Mutating an antibody Fv against a DUF7662 domain

The target is a DUF7662 domain-containing protein from Geodermatophilaceae: MSKYDPLEQWLRDPRRGDEATLGFADVEELLGASLPASAGRHRAWWANDPTHVHARAWLHAGWVVDAVDQRSLRVRFRRAA

The starting antibody, numbered sequentially along each chain, is: VH: QVQLVQSGAEVKKPGESVKVSCKASGYTGTPIGIHWVRQAPGQGLEWMGWINSLFDIIQYNEKFKGRVTITADKSTSTAYMELSSLRSEDTAVYYCARYLSGEEYWGQGTTVTVSS VL: DIQMTQSPSSLSASVGDRVTITCKASQNVDEDLAWYQQKPGKAPKLLISSASTLQSGVPSRFSGSGSGTDFTLTISSLQPEDFATYFCQQDASSPTTFGQGTKVEIK

Co-folded model of the target and the binder:
């Protein structure tokens, strides 16, 4: 059971639109847990790479990360076409 | 200033249920994310589950699944944890906790004593 | 579940001592490791998140290090208010789990 399962659950809600922009603090609220330091330090942490447990959460929900800004601490998810 | 205020101590018999409340004080909205953690006397901490009423997320530790119910009342900014079929080993201090932007807030704890 | 094992279970130390507490995870937890301080009758207090990030208001004598499975909390010069029980917590896998604690006592 991944700590990222709440993110997958939230993104799977069919009432959600095609785009979701969240602050890192909002993501932490959604997870009920801290993001790892790598999320703030390494842009590659947000890559759409299915070998990463956290990326599988949004990828399996049918979404991708299409933008991340580590200065403003925000991430944008978009439904995959 | 966010504070989490829990309901008072409870004394219960085996087989009964207990419901502990956790009200966010100094916070005008719905409690966003509330974790429940317990600590038996002289023991470490044990995570029971959590609710996030903004994102509609509820998760339980499988150890307690079937006995624990976590709910929230948005209108009163209060979260609840109910533990059923109590046993003597459920004697513990029960804490609610909230994670907010890199800071954690803990309630004062609620002592639940289960004795025959 | 990921088991967290702390060493030592307890220690006696004097004011001014350097104190080191270790925490070992049964599986890789990357940097998802927190340290808490708890005094009798009080709720735990978060000291360090993400293995090494010092929380606001926590004195700089506290530091954390490690990644993967082996983690260390260090108090560089122990103060009277530091006599407490310390816990590590992994938050890489659900359920989140805690170490059994290390009690730091006055020598």
């Amino acid at each position: 059971m991944s700590k990222y399962d709440p993110l997958e659950q939230w993104l799977r809600d069919p009432r959600r639109g095609d785009e979701a922009t969240l602050g890192f603090a909002d993501v932490e609220e959604l997870l009920g847990a801290s993001l790892p330091a790598s999320a703030g330090r390494h842009r590659a942490w947000w890559a759409n790479d299915p070998t990463h447990v956290h990326a599988r959460a949004w990828l399996h929900a049918g979404w991708v990360v299409d933008a991340v800004d580590q200065r403003s601490l925000r991430v944008r998810f978009r439904r995959a076409a | 200033q966010v504070q989490l205020v829990q309901s008072g101590a409870e004394v219960k018999k085996p087989g009964e249920s207990v419901k502990v409340s956790c009200k966010a004080s100094g916070y005008t909205g719905t409690p966003i994310g509330i974790h429940w953690v317990r600590q038996a006397p002289g023991q470490g901490l044990e995570w029971m589950g959590w609710i996030n009423s903004l994102f509609d997320i509820i998760q339980y530790n499988e150890k307690f699944k079937g006995r624990v119910t976590i709910t929230a009342d948005k209108s009163t900014s209060t979260a609840y944890m109910e533990l059923s079929s109590l046993r003597s080993e459920d004697t513990a201090v029960y804490y609610c906790a909230r994670y907010l932007s890199g800071e954690e807030y803990w309630g004062q704890g609620t002592t639940v004593t289960v004795s025959s | 579940d990921i088991q967290m094992t702390q060493s030592p279970s307890s220690l006696s130390a004097s004011v001014g001592d350097r104190v080191t507490i270790t925490c070992k995870a049964s599986q890789n937890v990357d940097e998802d490791l927190a340290w808490y301080q708890q005094k009798p009758g009080k709720a735990p207090k978060l000291l360090i998140s993400s293995a090494s990030t010092l929380q606001s208001g926590v004195p700089s004598r506290f530091s954390g290090s490690g990644s993967g499975t082996d983690f260390t909390l260090t108090i560089s010069s122990l103060q009277p208010e530091d006599f407490a029980t310390y816990f590590c917590q992994q938050d890489a896998s659900s359920p989140t789990t805690f170490g059994q604690g290390t009690k730091v006592e006055i020598k």

All the structures and binding effects we discuss are inferred by computation, and none is observed in an experiment.

Round 1. We begin with heavy-chain F55I, and predicted affinity roughly matches that of the reference, our best design so far. Phe55, in CDR-H2, lies against the target's Trp10, Glu29 and Leu30. Isoleucine keeps Trp10 and Leu30 and trades Glu29 for Pro6. Nearby, heavy-chain Asn52 gains a hydrogen bond to the target's Leu30 backbone, while heavy-chain Trp50, Ile57 and Gln59 lose some packing. The gains and losses appear to cancel, and we keep the starting design.

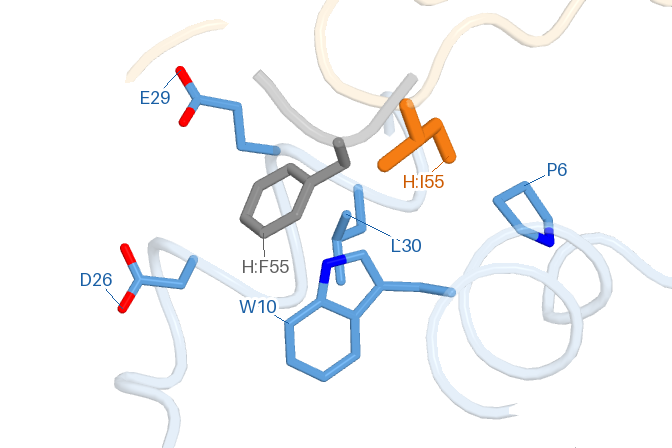
Heavy-chain F55I, with the old side chain in gray, the new one in orange, and target Pro6, Trp10, Asp26, Glu29 and Leu30 in blue. These views use one predicted model apiece and draw its polar contacts as dashes; the text follows the consensus of the predictions, so the two can differ.

Round 2. Once heavy-chain G33W is made, the predicted interaction with the target is badly undermined. Gly33, in CDR-H1, only grazes the target's Glu29, and with tryptophan there the complex cannot be placed reliably. A glycine with little contact can look like spare room, but it may be what lets the two surfaces come close. The reference stays.

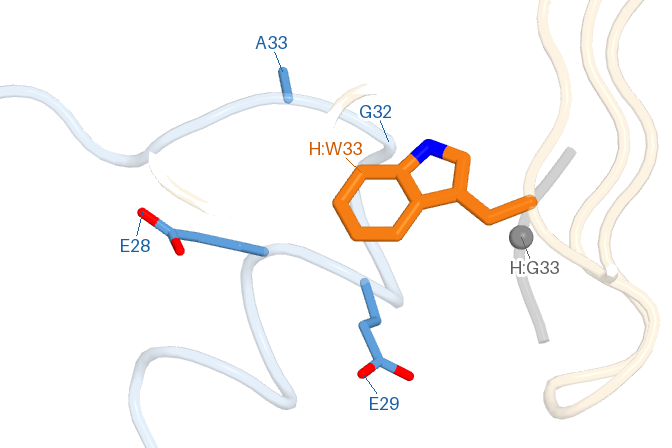
Heavy-chain G33W, shown with target Glu28, Glu29, Gly32 and Ala33.

Round 3. Where heavy-chain N52R is made, the binder's predicted affinity drops steeply. Asn52, in CDR-H2, hydrogen-bonds to the backbone of the target's Glu29, and the arginine variant has no dependable binding geometry. A positive charge near a glutamate sounds attractive, but the existing bond is to the main chain, and arginine is probably too long to take it over. We keep asparagine.

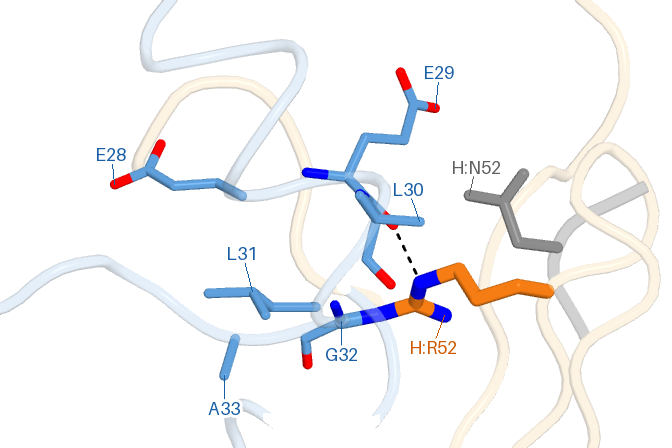
Heavy-chain N52R beside the target stretch from Glu28 to Ala33.

Round 4. The modelled interaction between the target and the light-chain S94D variant suffers. In CDR-L3, serine and aspartate alike rest against the target's Met1 and bond to it backbone to backbone. The losses are elsewhere: heavy-chain Trp50 leaves target Leu30, and heavy-chain Arg98 loses its salt bridge with target Glu29. The local contacts do not explain this, though the new charge finds no partner. The reference is unchanged.

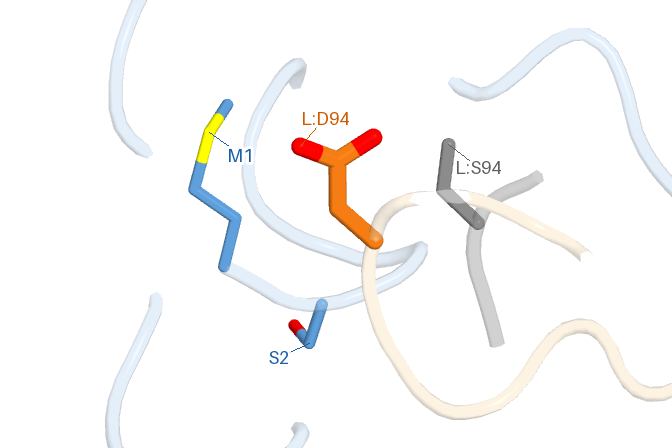
Light-chain S94D, shown with target Met1 and Ser2.

Round 5. With light-chain D91S, predicted affinity increases relative to the reference. Asp91, in CDR-L3, has a backbone hydrogen bond with the target's Lys3, whereas serine hardly reaches that residue. So the contacts alone do not account for the gain. One possibility is that the carboxylate, which makes no salt bridge with the target, is costly to strip of water. D91S enters the reference.

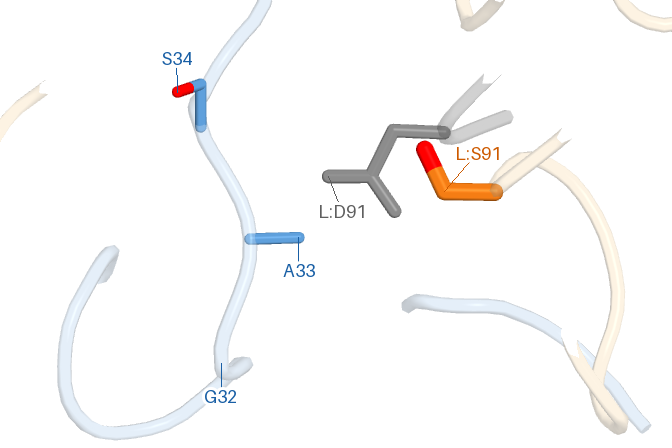
Light-chain D91S, shown with target Gly32, Ala33 and Ser34.

Round 6. Once heavy-chain F55I is made on this updated reference, the predicted interaction is undermined. Phe55 now touches the target's Asp26 as well as Trp10, Glu29 and Leu30, while isoleucine reaches only Pro6, Trp10 and Leu30. The binder shifts, and heavy-chain Asn52 moves its bond from the target's Glu29 backbone to Leu30. Heavy-chain Trp50 exchanges target Leu30 for Met1, and light-chain Ala92 loses its backbone bond with target Lys3. A mutation that is neutral in one background can evidently cost something in another. Phe55 stays.

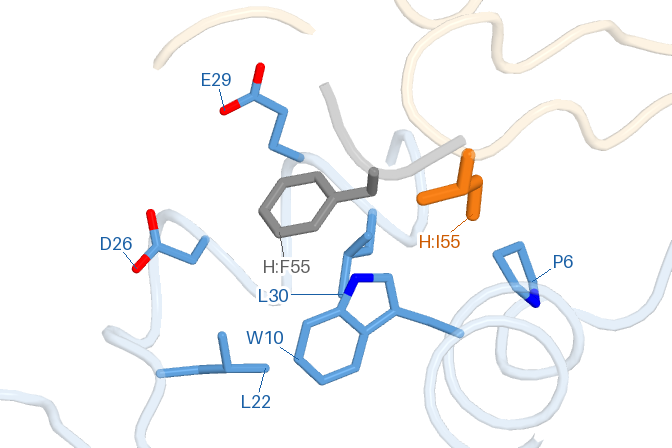
Heavy-chain F55I among target Pro6, Trp10, Leu22, Asp26, Glu29 and Leu30.

Round 7. Where heavy-chain S101Y is made, predicted affinity slips. Ser101, in CDR-H3, brushes the target's Ala25 and Glu28. Tyrosine settles against Ala25 but adds no hydrogen bond. That small patch may not repay the cost of fitting in a large ring, although the contacts give no clear cause. We keep serine.

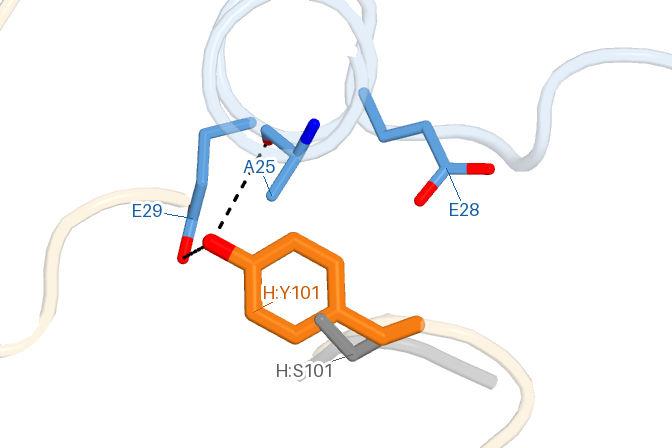
Heavy-chain S101Y, shown with target Ala25, Glu28 and Glu29.

Round 8. The predicted interaction between the target and the heavy-chain I57L variant suffers. Ile57, in CDR-H2, covers the target's Pro6, Gln9 and Leu30. Leucine, the same size but branched farther out, misses Leu30, and heavy-chain Phe55 loses target Asp26. New contacts from heavy-chain Tyr99 to target Gly32 and from light-chain Glu31 to target Pro36 apparently do not compensate. Shape seems to matter here as well as hydrophobicity, and the reference stands.

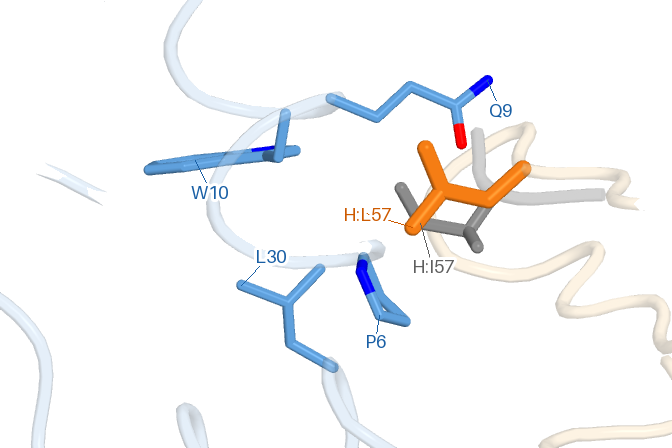
Heavy-chain I57L, shown with target Pro6, Gln9, Trp10 and Leu30.

Round 9. With heavy-chain H35T and F55L together, predicted affinity decreases sharply relative to the reference. His35, in CDR-H1, hydrogen-bonds to the target's Gly32 backbone, and the shorter threonine makes no lasting contact. Leucine at 55 holds target Trp10 and Leu30 but gives up Asp26 and Glu29. The binder moves, heavy-chain Trp50 leaves target Leu30 and Gly32, and heavy-chain Asn52 loses its bond to target Glu29. Light-chain Ser49 does gain a bond to target Ser34. We cannot divide the blame between the mutations, and we keep neither.

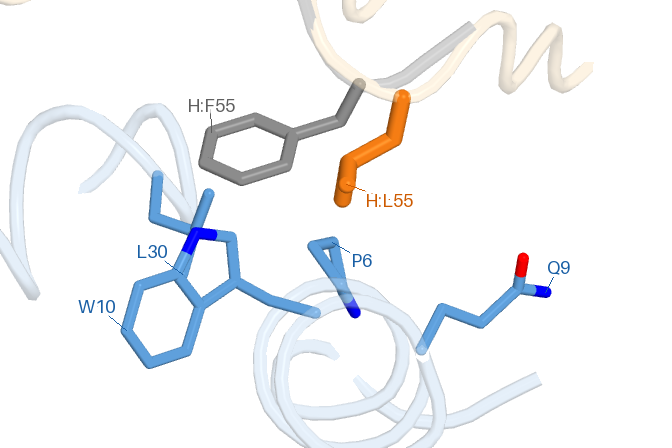
Heavy-chain F55L with target Pro6, Gln9, Trp10 and Leu30, the old binder being laid onto the new pose.

Round 10. Once heavy-chain I57S is made, the predicted interaction is severely undermined. Isoleucine spans the target's Pro6, Gln9 and Leu30, and with serine no trustworthy arrangement of the complex emerges. A small polar side chain presumably leaves too much of this largely nonpolar surface uncovered. The reference holds.

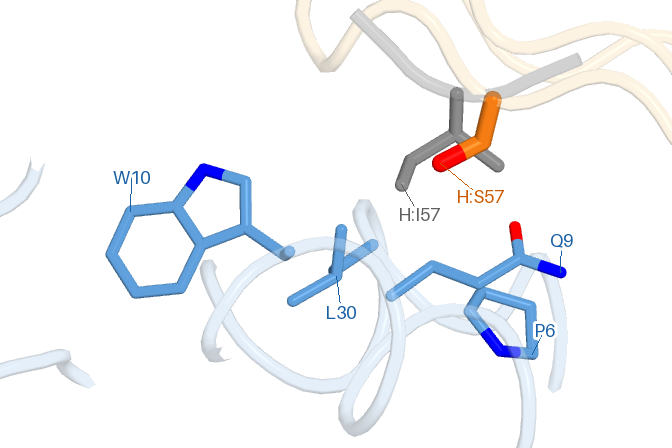
Heavy-chain I57S, shown with target Pro6, Gln9, Trp10 and Leu30.

Round 11. Where heavy-chain Q59V and light-chain A92Y are made together, predicted affinity falls a long way. Heavy-chain Gln59 leans on the target's Pro6, while valine only skims target Met1. Light-chain Tyr92 retains alanine's backbone bond with target Lys3 and adds a contact with target Val53. The lost proline contact or the added bulk could be responsible, but this pair cannot tell us which. Both are dropped.

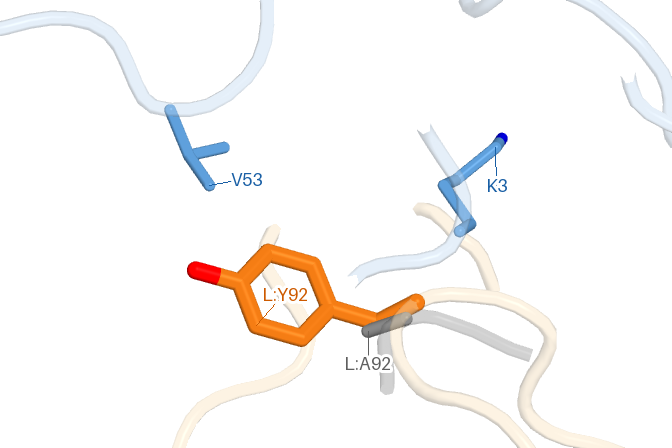
Light-chain A92Y, shown with target Lys3 and Val53.

Round 12. The computed interaction between the target and the heavy-chain F55V variant suffers. Valine meets the target's Pro6 and Trp10 but surrenders Asp26, Glu29 and Leu30. As in round 6, the binder shifts, heavy-chain Asn52 switches to the target's Leu30 backbone, and light-chain Ala92 loses its bond with target Lys3. Heavy-chain Leu54 takes up the Leu30 contact and heavy-chain Tyr99 gains a bond to target Glu28, seemingly without making up the difference. No aliphatic replacement has beaten Phe55, perhaps because its ring covers more surface, so it remains.

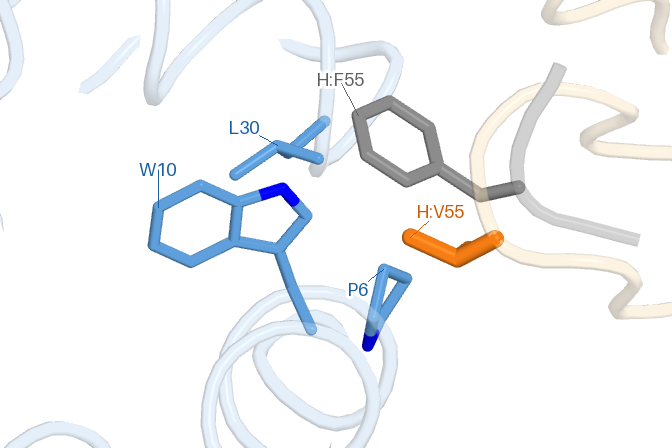
Heavy-chain F55V with target Pro6, Trp10 and Leu30, the old binder being laid onto the new pose.

Round 13. With light-chain S93D and S94Y together, predicted affinity increases relative to the reference. Asp93 rests against the target's Met1, replacing serine's hydrogen bond to that backbone. Tyr94 keeps the main-chain bond with Met1, lays its ring against target Lys3 and Pro6, and hydrogen-bonds to the backbone of target Leu31. That longer reach, which serine and aspartate lack at 94, is a plausible explanation, but neither mutation is tested alone. Both join the reference.

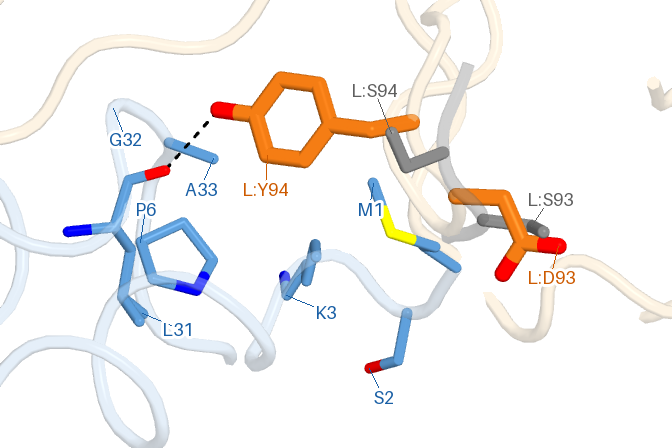
Light-chain S93D and S94Y, shown with target Met1, Ser2, Lys3, Pro6, Leu31, Gly32 and Ala33.

Round 14. Once heavy-chain I57Y is made, the predicted interaction is strengthened. In the current reference, Ile57 touches only the target's Pro6. Tyrosine extends over target Asp5, Pro6 and Gln9 and hydrogen-bonds to Asp5. Heavy-chain Phe55 picks up target Pro6 too, although heavy-chain Trp50 loses target Leu30 and light-chain Tyr94 loses target Lys3. A broad ring with a polar tip seems to suit this helix, offering more than either leucine or serine. We carry I57Y forward.

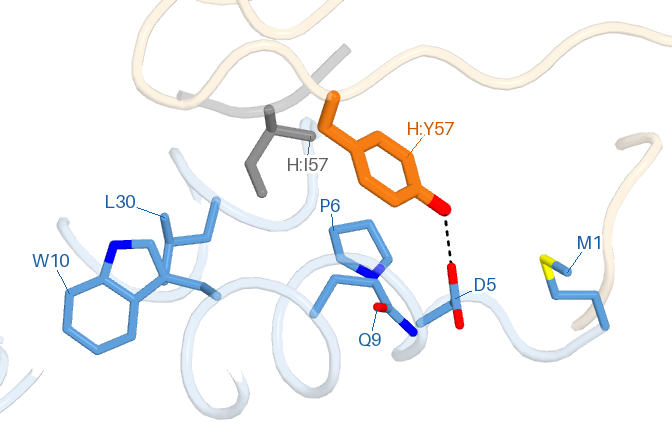
Heavy-chain I57Y among target Met1, Asp5, Pro6, Gln9, Trp10 and Leu30.

Round 15. Where heavy-chain Y57K and light-chain Y94F are made together, predicted affinity plunges. In the reference, heavy-chain Tyr57 covers the target's Asp5, Pro6 and Gln9, and light-chain Tyr94 now lies along target Met1 and Ser2. The double mutant cannot be positioned with any certainty. Lysine could in principle pair with Asp5 but lacks the flat ring, and phenylalanine lacks the hydroxyl. Either loss may matter, and both tyrosines stay.

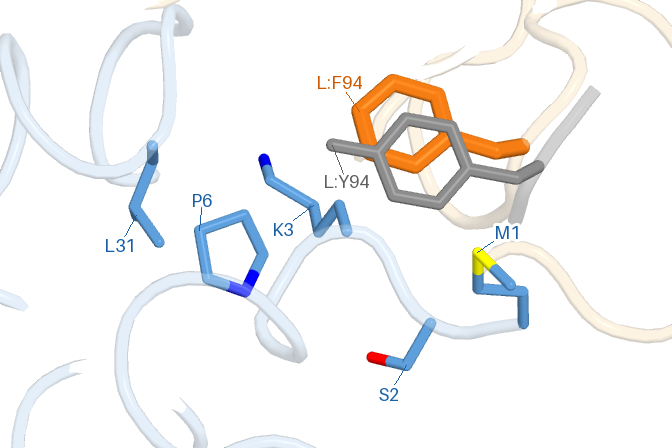
Light-chain Y94F, shown with target Met1, Ser2, Lys3, Pro6 and Leu31.

The best design is therefore the one from round 14, carrying heavy-chain I57Y and light-chain D91S, S93D and S94Y. It is predicted to bind far better than the starting antibody, with a confidently modelled interface: VH: QVQLVQSGAEVKKPGESVKVSCKASGYTGTPIGIHWVRQAPGQGLEWMGWINSLFDYIQYNEKFKGRVTITADKSTSTAYMELSSLRSEDTAVYYCARYLSGEEYWGQGTTVTVSS VL: DIQMTQSPSSLSASVGDRVTITCKASQNVDEDLAWYQQKPGKAPKLLISSASTLQSGVPSRFSGSGSGTDFTLTISSLQPEDFATYFCQQSADYPTTFGQGTKVEIK

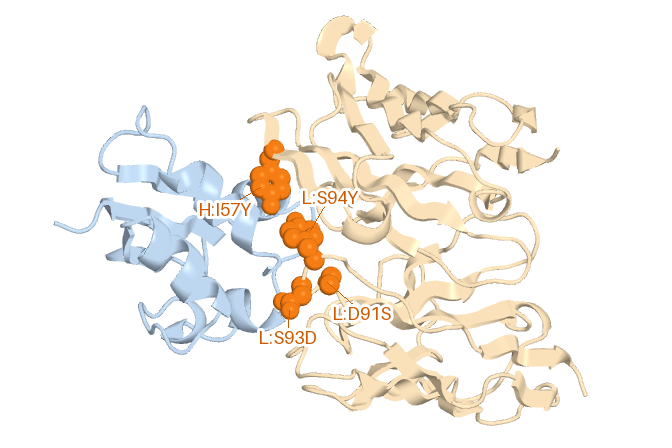
The whole final complex, with the target in pale blue, the binder in pale orange, and side chains that differ from the start as orange spheres.

So what does this target want from a binder? The predictions favor aromatic cover for its helical surface around Pro6, Trp10, Leu30 and Leu31, supplied by heavy-chain Trp50, Phe55 and Tyr57, the last also bonding to target Asp5. They favor keeping heavy-chain His35 and Asn52, whose polar side chains reach the target's backbone at Gly32 and at Glu29 and Leu30. Heavy-chain Tyr99, never varied, bonds to target Glu28 and lies along the loop from Gly32 to Ser34.

On the light chain, they favor a small neutral serine at 91 and the Asp93 and Tyr94 pair. Ala92 and Tyr94 hold the target's Lys3 and Met1 backbone to backbone, while the unvaried Asp32 and Glu31 supply a salt bridge to target Lys3 and a hydrogen bond to target Ser38. The predictions argue against large rings at heavy-chain 33 and 101, arginine at 52, smaller aliphatic residues at 55, leucine or serine at 57, and aspartate at light-chain 94.